# Nanobody substitutions at a helical face of a DUF3887 protein

A binder for this site on the DUF3887 domain-containing protein from Sphingobacteriaceae must cover a helical surface where nonpolar side chains sit among threonines, lysines and an aspartate. The chemical problem is to bury the hydrocarbon without stranding the polar groups beside it. All structures and outcomes here are computed, not measured.

Target sequence: MKNFPRNAFKTFVLVLFTCILGNTASAQTAPAKAPASVVGVTSIIDKFFKSYENDGTSKAVIEIFKTNPLVDPSSLTKLIAKIDTTRGYIGPYVGKELLVQRKATNSLVLYSYLAKHQNQPIRFTFMFYKAKNDWAIYRLYFDDQIDNELEESAKVTGKP

Starting nanobody (VHH): EVQLVESGGGLVQAGGSLRLSCAASGFTFRGRSTTWYRQAPGKEREWVAAILSSGSTLYADSVKGRFTISRDNSKNTVYLQMNSLKPEDTAVYYCNVILYDRRGLLREYWGQGTQVTVSS

Computed backbone of the complex, before any changes:
Amino acid sequence: MKNFPRNAFKTFVLVLFTCILGNTASAQTAPAKAPASVVGVTSIIDKFFKSYENDGTSKAVIEIFKTNPLVDPSSLTKLIAKIDTTRGYIGPYVGKELLVQRKATNSLVLYSYLAKHQNQPIRFTFMFYKAKNDWAIYRLYFDDQIDNELEESAKVTGKP
Amino acid sequence: EVQLVESGGGLVQAGGSLRLSCAASGFTFRGRSTTWYRQAPGKEREWVAAILSSGSTLYADSVKGRFTISRDNSKNTVYLQMNSLKPEDTAVYYCNVILYDRRGLLREYWGQGTQVTVSS
């Protein structure tokens, strides 16, 4: 869906009509600690980005999807190819920042990260599903739409 | 200009082997993911195998253990070794990469395909 350079690439899958901002992860309050059902998710994401930096895109993507046997290998291969092609333009990964944290229930959660690269950022979005006791990656995609969303939000707040 | 050219297809009896080649010009396979697909008449294109940027390989269940994808960076070529061929492997085989085009858009690039026919 998401494409770089910025001109008109569509993300791998999907349109985010609104970048859902993490209203509960915002400035007023982080809860004293996350509910037990979401604690492991950030560890899984941290492991993904460590592998993304140190071991490469292929290993990071394959490893995070090991818990989801329903994932189509064609989709994994396309995701990996798109990310690697993009990295060739935007430079090496240098860190991440949480953008958005949302939950539909305690069993379906979404996290979006700004993945900083030397020349340009991209956004990674992770959705996790917990059927019983363990989190599995449900969806992973990346996109370049955050600057368009910032521009749109500036228009709303600045309407004369 | 980016081009992919598949070759090595042909007619073979069940149980036989073929090696397909995908030669690239306008870019290099080194450090990139490359995928083989196949399409039988009247069917949708089916993912077969991939060699990832790392060199790791993935296979569809229907071909695992029988097919091997490999990359030779010195010849800028990706191969699909197909052993123990079955009539259901009959299809046109395509190689595929994802690159930025000259306008800076991510695009899938496909070769013309090579026909594999497996007779019973």

Numbering is sequential along each chain, not by an antibody scheme. Every substitution is in the binder, and each mutant is built on, and compared with, the best design so far.

Mutant 1. p.Ser33Asp changes a CDR1 residue resting on target Ala81, and p.Leu106Glu a CDR3 residue against target Phe9, Lys82 and Thr85. Predicted binding deteriorates sharply. No reliable pose emerges; burying carboxylates is probably costly, though neither substitution is isolated.

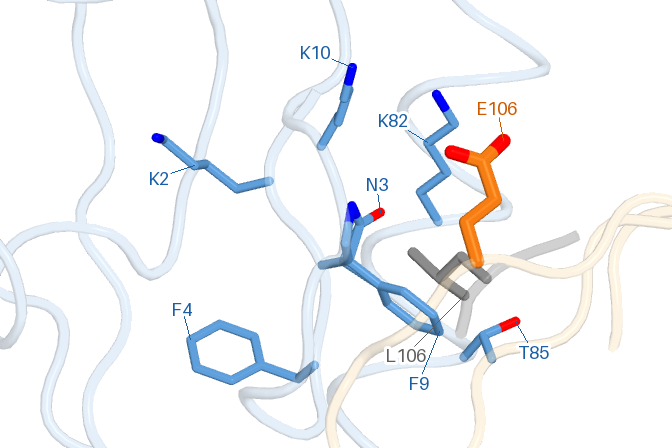
p.Leu106Glu laid onto the earlier pose, with the old side chain gray, the new one orange, and target residues including Phe9, Lys82 and Thr85 blue. Only one of the repeated predictions is pictured each time, with dashes for its possible hydrogen bonds; the text counts only contacts that most of the models share.

Mutant 2. p.Leu58Ile alters a CDR2 residue that grazes target Thr77. Modelled binding is worse than that of the starting design. The pose is uncertain, so contacts cannot explain the loss.

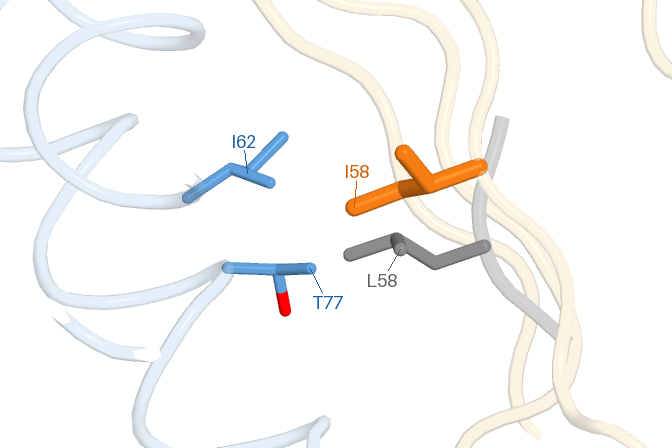
p.Leu58Ile with target Ile62 and Thr77.

Mutant 3. This combines p.Gly31Ala in CDR1, p.Ser53Ala in CDR2, and p.Ile98Tyr and p.Leu105Glu in CDR3. Gly31 has no steady partner, Ser53 hydrogen-bonds to target Ser58 and Asp84, Ile98 meets target Lys78, Ala81 and Lys82, and Leu105 touches target Ala8. The mutant is a stronger predicted binder, and all four carry forward. In a shifted pose, Ala53 rests on target Asp84, while Tyr98 covers target Ala81 and Lys82 and retains its position's backbone hydrogen bond to Thr85. Ala31 and Glu105 make no lasting contact, and binder Glu108 loses its salt bridge to target Lys78. The ring may suit the lysine's hydrocarbon stem, but credit cannot be assigned.

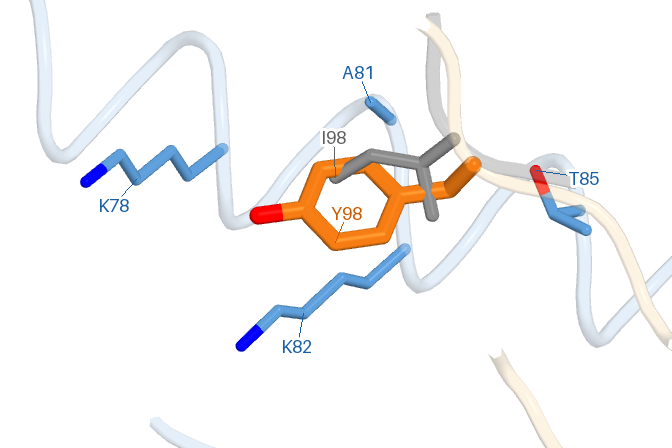
p.Ile98Tyr with target Lys78, Ala81, Lys82 and Thr85.

Mutant 4. p.Leu52Ser and p.Leu58Glu in CDR2 accompany p.Tyr98Ser and p.Tyr100Phe in CDR3. Leu52 lies against target Ile80, Leu58 brushes target Pro73 and Thr77, Tyr98 covers target Ala81 and Lys82, and Tyr100 meets target Thr85, Thr86 and Tyr89. The modelled complex is strongly destabilized and has no dependable pose. Losing so much nonpolar surface at once is a likely cause.

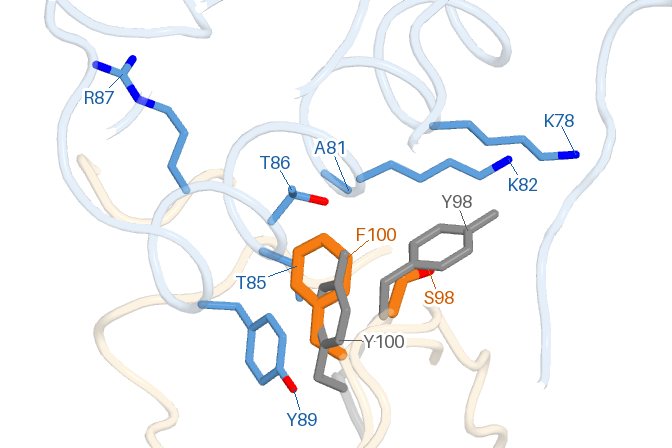
p.Tyr100Phe and p.Tyr98Ser laid onto the earlier pose, with target Ala81, Lys82, Thr85, Thr86 and Tyr89.

Mutant 5. p.Gly104Thr adds a side chain where CDR3 skims target Tyr89. The mutant is predicted to underperform the best design so far. Thr104 presses on that tyrosine, but the pose moves and binder Tyr100 loses its hydrogen bond to target Thr86. The loop may need glycine's small size or flexibility.

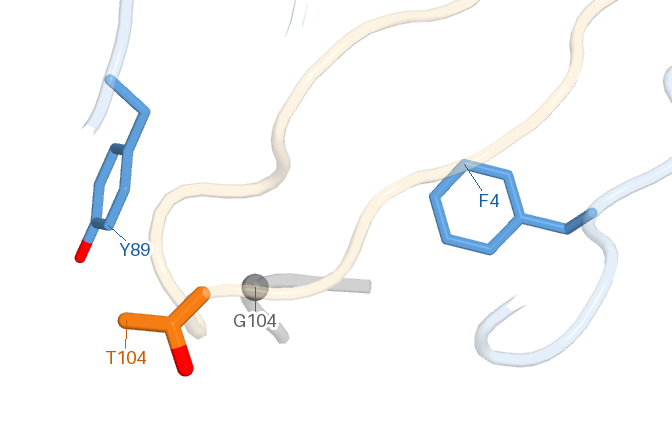
p.Gly104Thr with target Phe4 and Tyr89.

Mutant 6. p.Ala53Phe enlarges a residue touching target Asp84, and p.Arg102Lys changes a CDR3 residue without a steady partner. Computed target engagement is greatly reduced. Phe53 still meets the aspartate and Lys102 stays free; as the binder shifts, Ser33 gains a hydrogen bond to target Asp84 and framework Trp47 leaves target Pro73. A ring crowding the carboxylate is a plausible but unisolated cause.

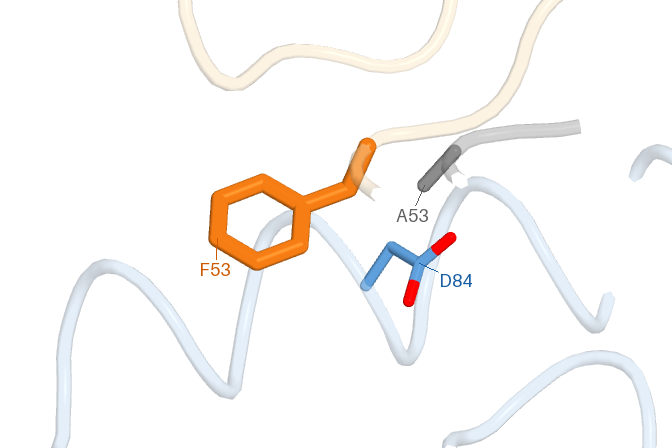
p.Ala53Phe with target Asp84.

Mutant 7. p.Arg102Gly removes that same unengaged arginine side chain. Predicted binding remains comparable, and the substitution is not kept. The pose moves, but Gly102 also finds no partner, suggesting that this side chain contributes little.

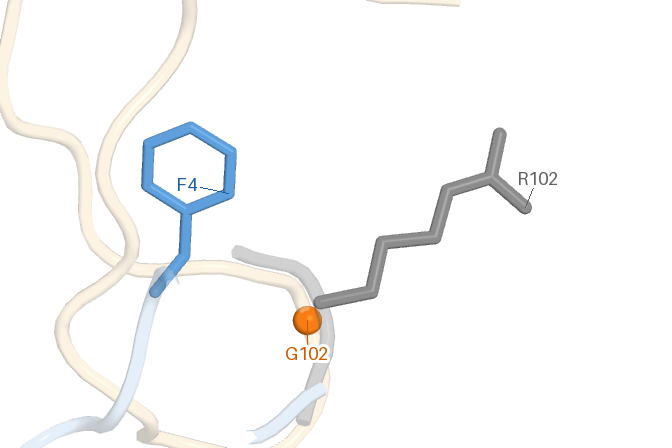
p.Arg102Gly with target Phe4.

Mutant 8. p.Leu52Ile reshapes the side chain lying against target Ile80. Expected binding is worse than that of the best design so far. Ile52 keeps the contact in an altered pose, so shape probably matters alongside hydrophobicity.

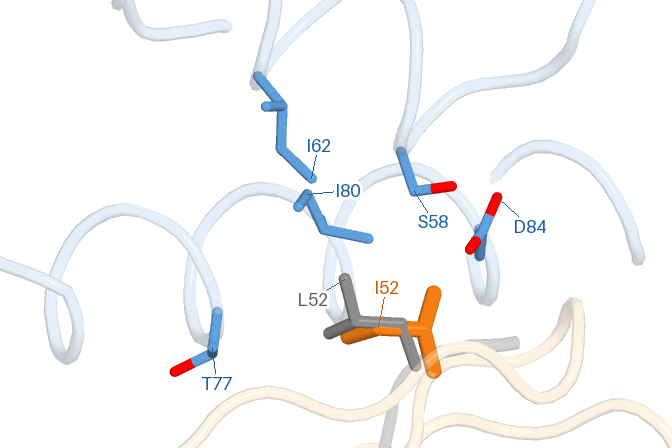
p.Leu52Ile with target Ser58, Ile62, Thr77, Ile80 and Asp84.

Mutant 9. p.Leu52Glu replaces the same partner of target Ile80, while p.Arg102Trp replaces the free arginine. The mutant is a far weaker predicted binder and cannot be placed with confidence. A charge facing isoleucine is the likelier problem, although the tryptophan may contribute.

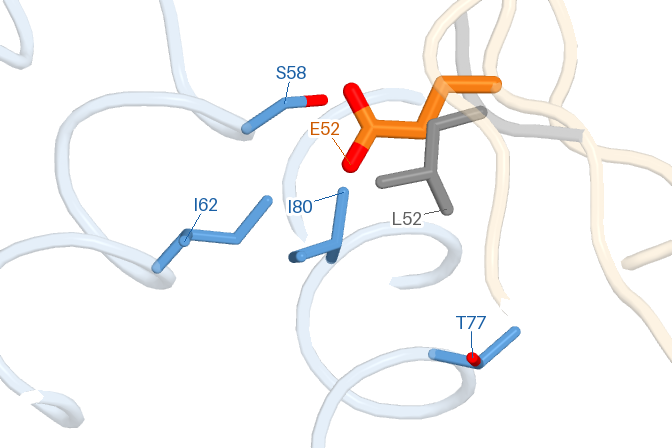
p.Leu52Glu laid onto the earlier pose, with target Ser58, Ile62, Thr77 and Ile80.

Mutant 10. p.Ser56Asp adds charge at a CDR2 position with no consistent contact. The modelled complex is stabilized, and Asp56 carries forward. The pose adjusts and the aspartate just reaches target Ser58, a contact too faint to explain the gain.

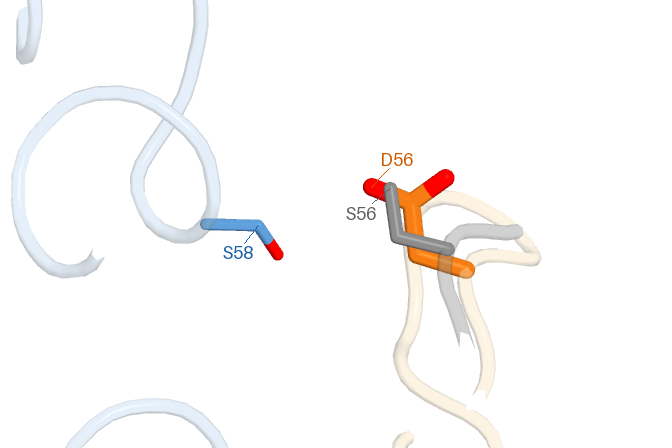
p.Ser56Asp with target Ser58.

Mutant 11. p.Tyr100Phe removes the hydroxyl from a residue that lies against target Thr85, Thr86 and Tyr89 and hydrogen-bonds to Thr86. The mutant underperforms the best design so far in the prediction. Phe100 keeps those neighbours in a shifted pose but lacks the hydrogen bond, which may matter in this version of the loop.

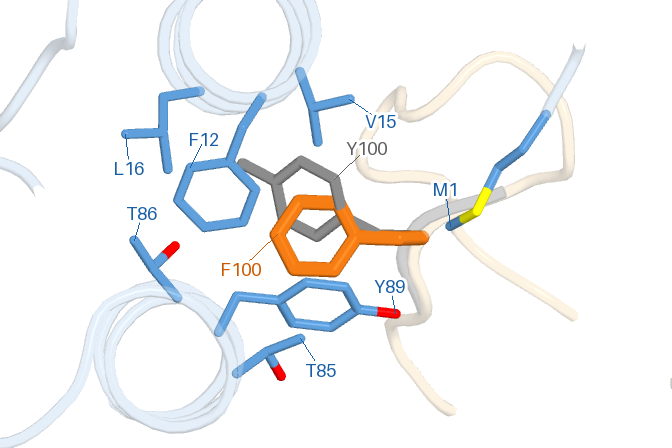
p.Tyr100Phe with target Thr85, Thr86 and Tyr89, the old binder laid onto the new pose.

Mutant 12. p.Gly104Tyr places a ring where glycine lightly touches target Tyr89. Predicted target engagement is reduced. Tyr104 makes fuller contact with that residue, as threonine does, again suggesting that added packing does not repay the loss of glycine.

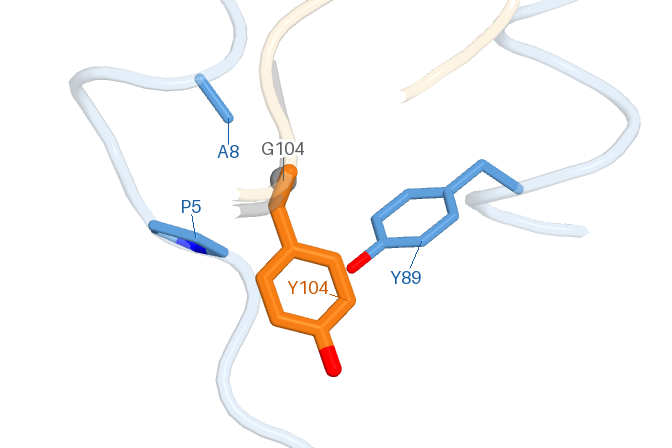
p.Gly104Tyr with target Pro5, Ala8 and Tyr89, the old binder laid onto the new pose.

Mutant 13. p.Ser33Asn enlarges the residue on target Ala81, and p.Asp56Asn neutralizes the one grazing target Ser58. Computed binding deteriorates greatly. Asn33 nevertheless touches target Ile80 and Ala81 and hydrogen-bonds to Asp84, while Asn56 brushes target Ile62. These contacts do not explain the loss; crowding at position 33 or the missing charge could contribute.

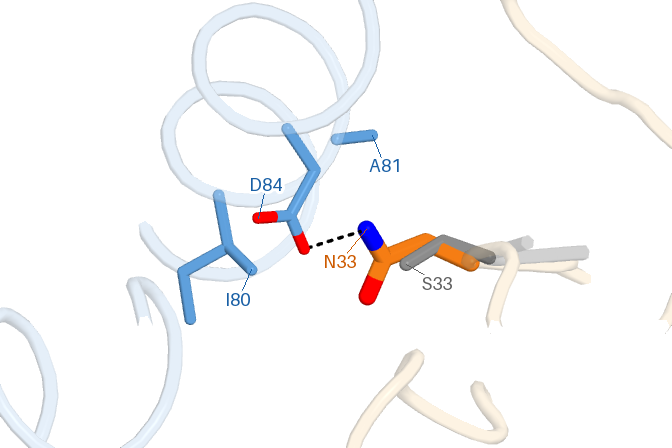
p.Ser33Asn with target Ile80, Ala81 and Asp84.

Mutant 14. p.Leu99Asp changes a CDR3 residue in marginal contact with target Thr85. Predicted binding is far worse than that of the best design so far. Asp99 has no steady partner, and the binder repositions: Ser33 and Tyr98 leave target Ala81, and Ala50 leaves target Thr77, while contacts form with target Ser58, Ile62 and the Lys78 backbone. The charge may disturb how CDR3 folds.

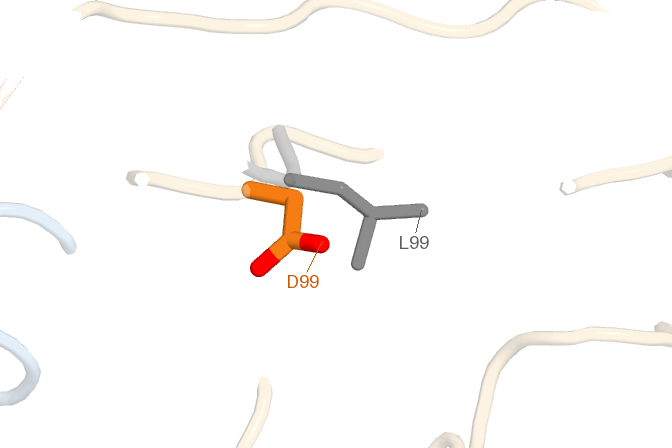
p.Leu99Asp, the old binder laid onto the new pose, with no target residue near enough to draw.

Mutant 15. p.Arg32Tyr replaces a CDR1 residue that skims target Thr85. The mutant is predicted to outperform the best design so far and replaces it. Tyr32 still only skims the threonine, but binder Ser33 gains a hydrogen bond to it, Trp47 bonds to the target Ser74 backbone, and Leu52 reaches target Ala81. Binder Trp47 and Ala50 leave target Pro73 and Thr77, respectively, and Tyr98 loses its backbone bond. The benefit appears indirect, perhaps through reseating CDR1.

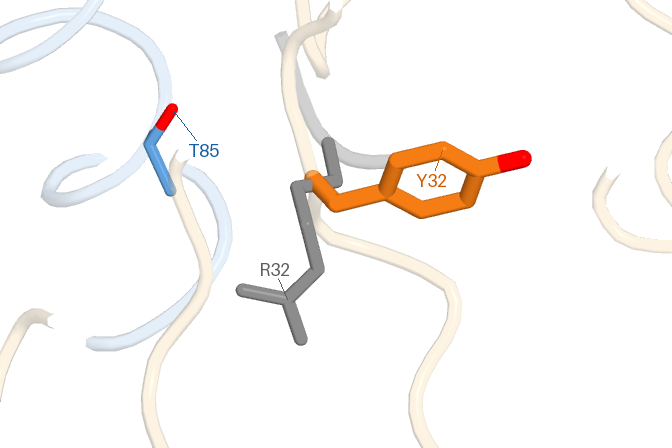
p.Arg32Tyr with target Thr85, the old binder laid onto the new pose.

Mutant 16. p.Leu99Ala trims the residue grazing target Thr85, and p.Tyr100Phe changes the one hydrogen-bonded to target Thr86. The modelled complex is stabilized, and both carry forward. Ala99 keeps the faint contact, and Phe100 covers target Thr85, Thr86 and Tyr89 without the bond. Binder Arg30 now meets target Tyr89, while Trp47 loses its bond to target Ser74. Since p.Tyr100Phe alone is unfavorable in mutant 11, Ala99 or the inherited Tyr32 may change what the loop needs.

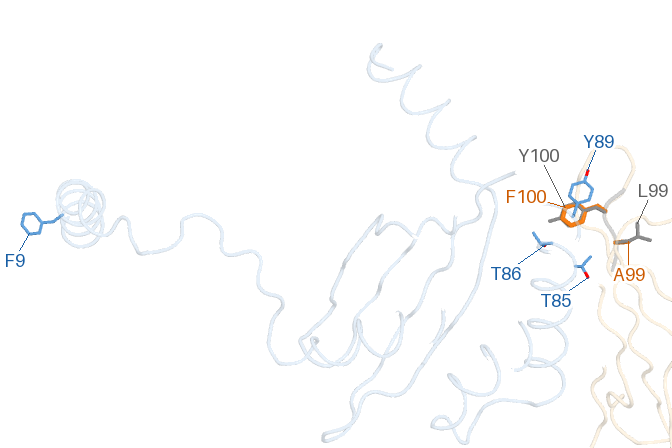
p.Tyr100Phe and p.Leu99Ala with target Phe9, Thr85, Thr86 and Tyr89.

Mutant 17. p.Leu58Ala shortens a residue now resting on target Ser58 and Ile80, and p.Tyr98Ser removes the ring over target Ala81 and Lys82. Predicted target engagement falls steeply, and neither is kept. No trustworthy pose remains, probably because both loops lose packing.

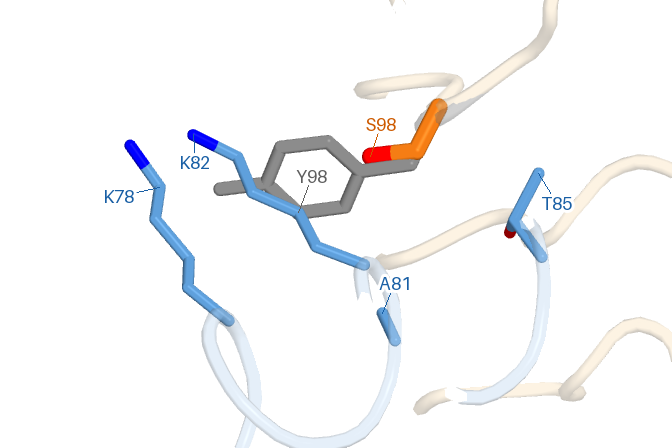
p.Tyr98Ser with target Lys78, Ala81, Lys82 and Thr85.

The best design overall is mutant 16, which has a confidently modelled interface and is predicted to bind far better than the start. It carries p.Gly31Ala, p.Arg32Tyr, p.Ser53Ala, p.Ser56Asp, p.Ile98Tyr, p.Leu99Ala, p.Tyr100Phe and p.Leu105Glu.

Final sequence: EVQLVESGGGLVQAGGSLRLSCAASGFTFRAYSTTWYRQAPGKEREWVAAILASGDTLYADSVKGRFTISRDNSKNTVYLQMNSLKPEDTAVYYCNVYAFDRRGELREYWGQGTQVTVSS

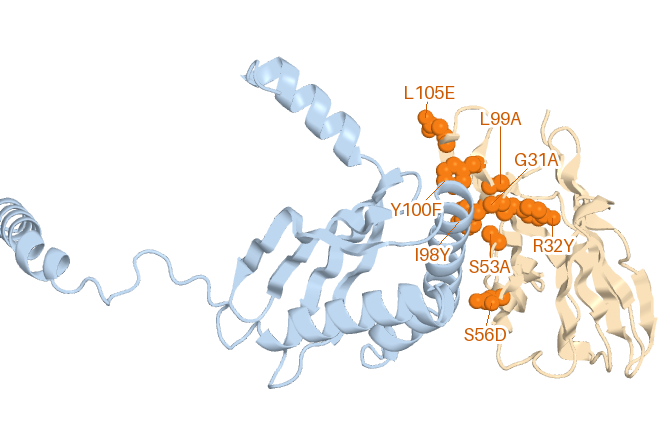
The final complex, with the target pale blue, the binder pale orange, and side chains that differ from the start as orange spheres.

The predictions favor nonpolar cover along the target helix: binder Leu52 and Leu58 around target Ile80, Tyr98 over target Ala81 and Lys82, Leu106 against target Lys82 and Thr85, and an aromatic ring at position 100 beside target Thr85, Thr86 and Tyr89. Small residues satisfy the polar groups, with binder Ser33 hydrogen-bonding to target Thr85 and the Ala81 backbone, and binder Ser54 and the Ala53 backbone to target Asp84. Binder Trp47 holds one end at target Pro73, Ser74 and Thr77, while Arg30 and Ala31 hold the other at target Tyr89 and Gly88.

They also favor binder Tyr32, Asp56 and Gly104 despite little direct contact, and support Phe100 only in the company of Ala99 and Tyr32. They disfavor isoleucine at binder positions 52 and 58, aspartate at 99, and added bulk at 104. On evidence from combined substitutions only, they also argue against enlarging positions 33 or 53, shrinking 52, 58 or 98, and placing acids at 33, 52, 58 or 106.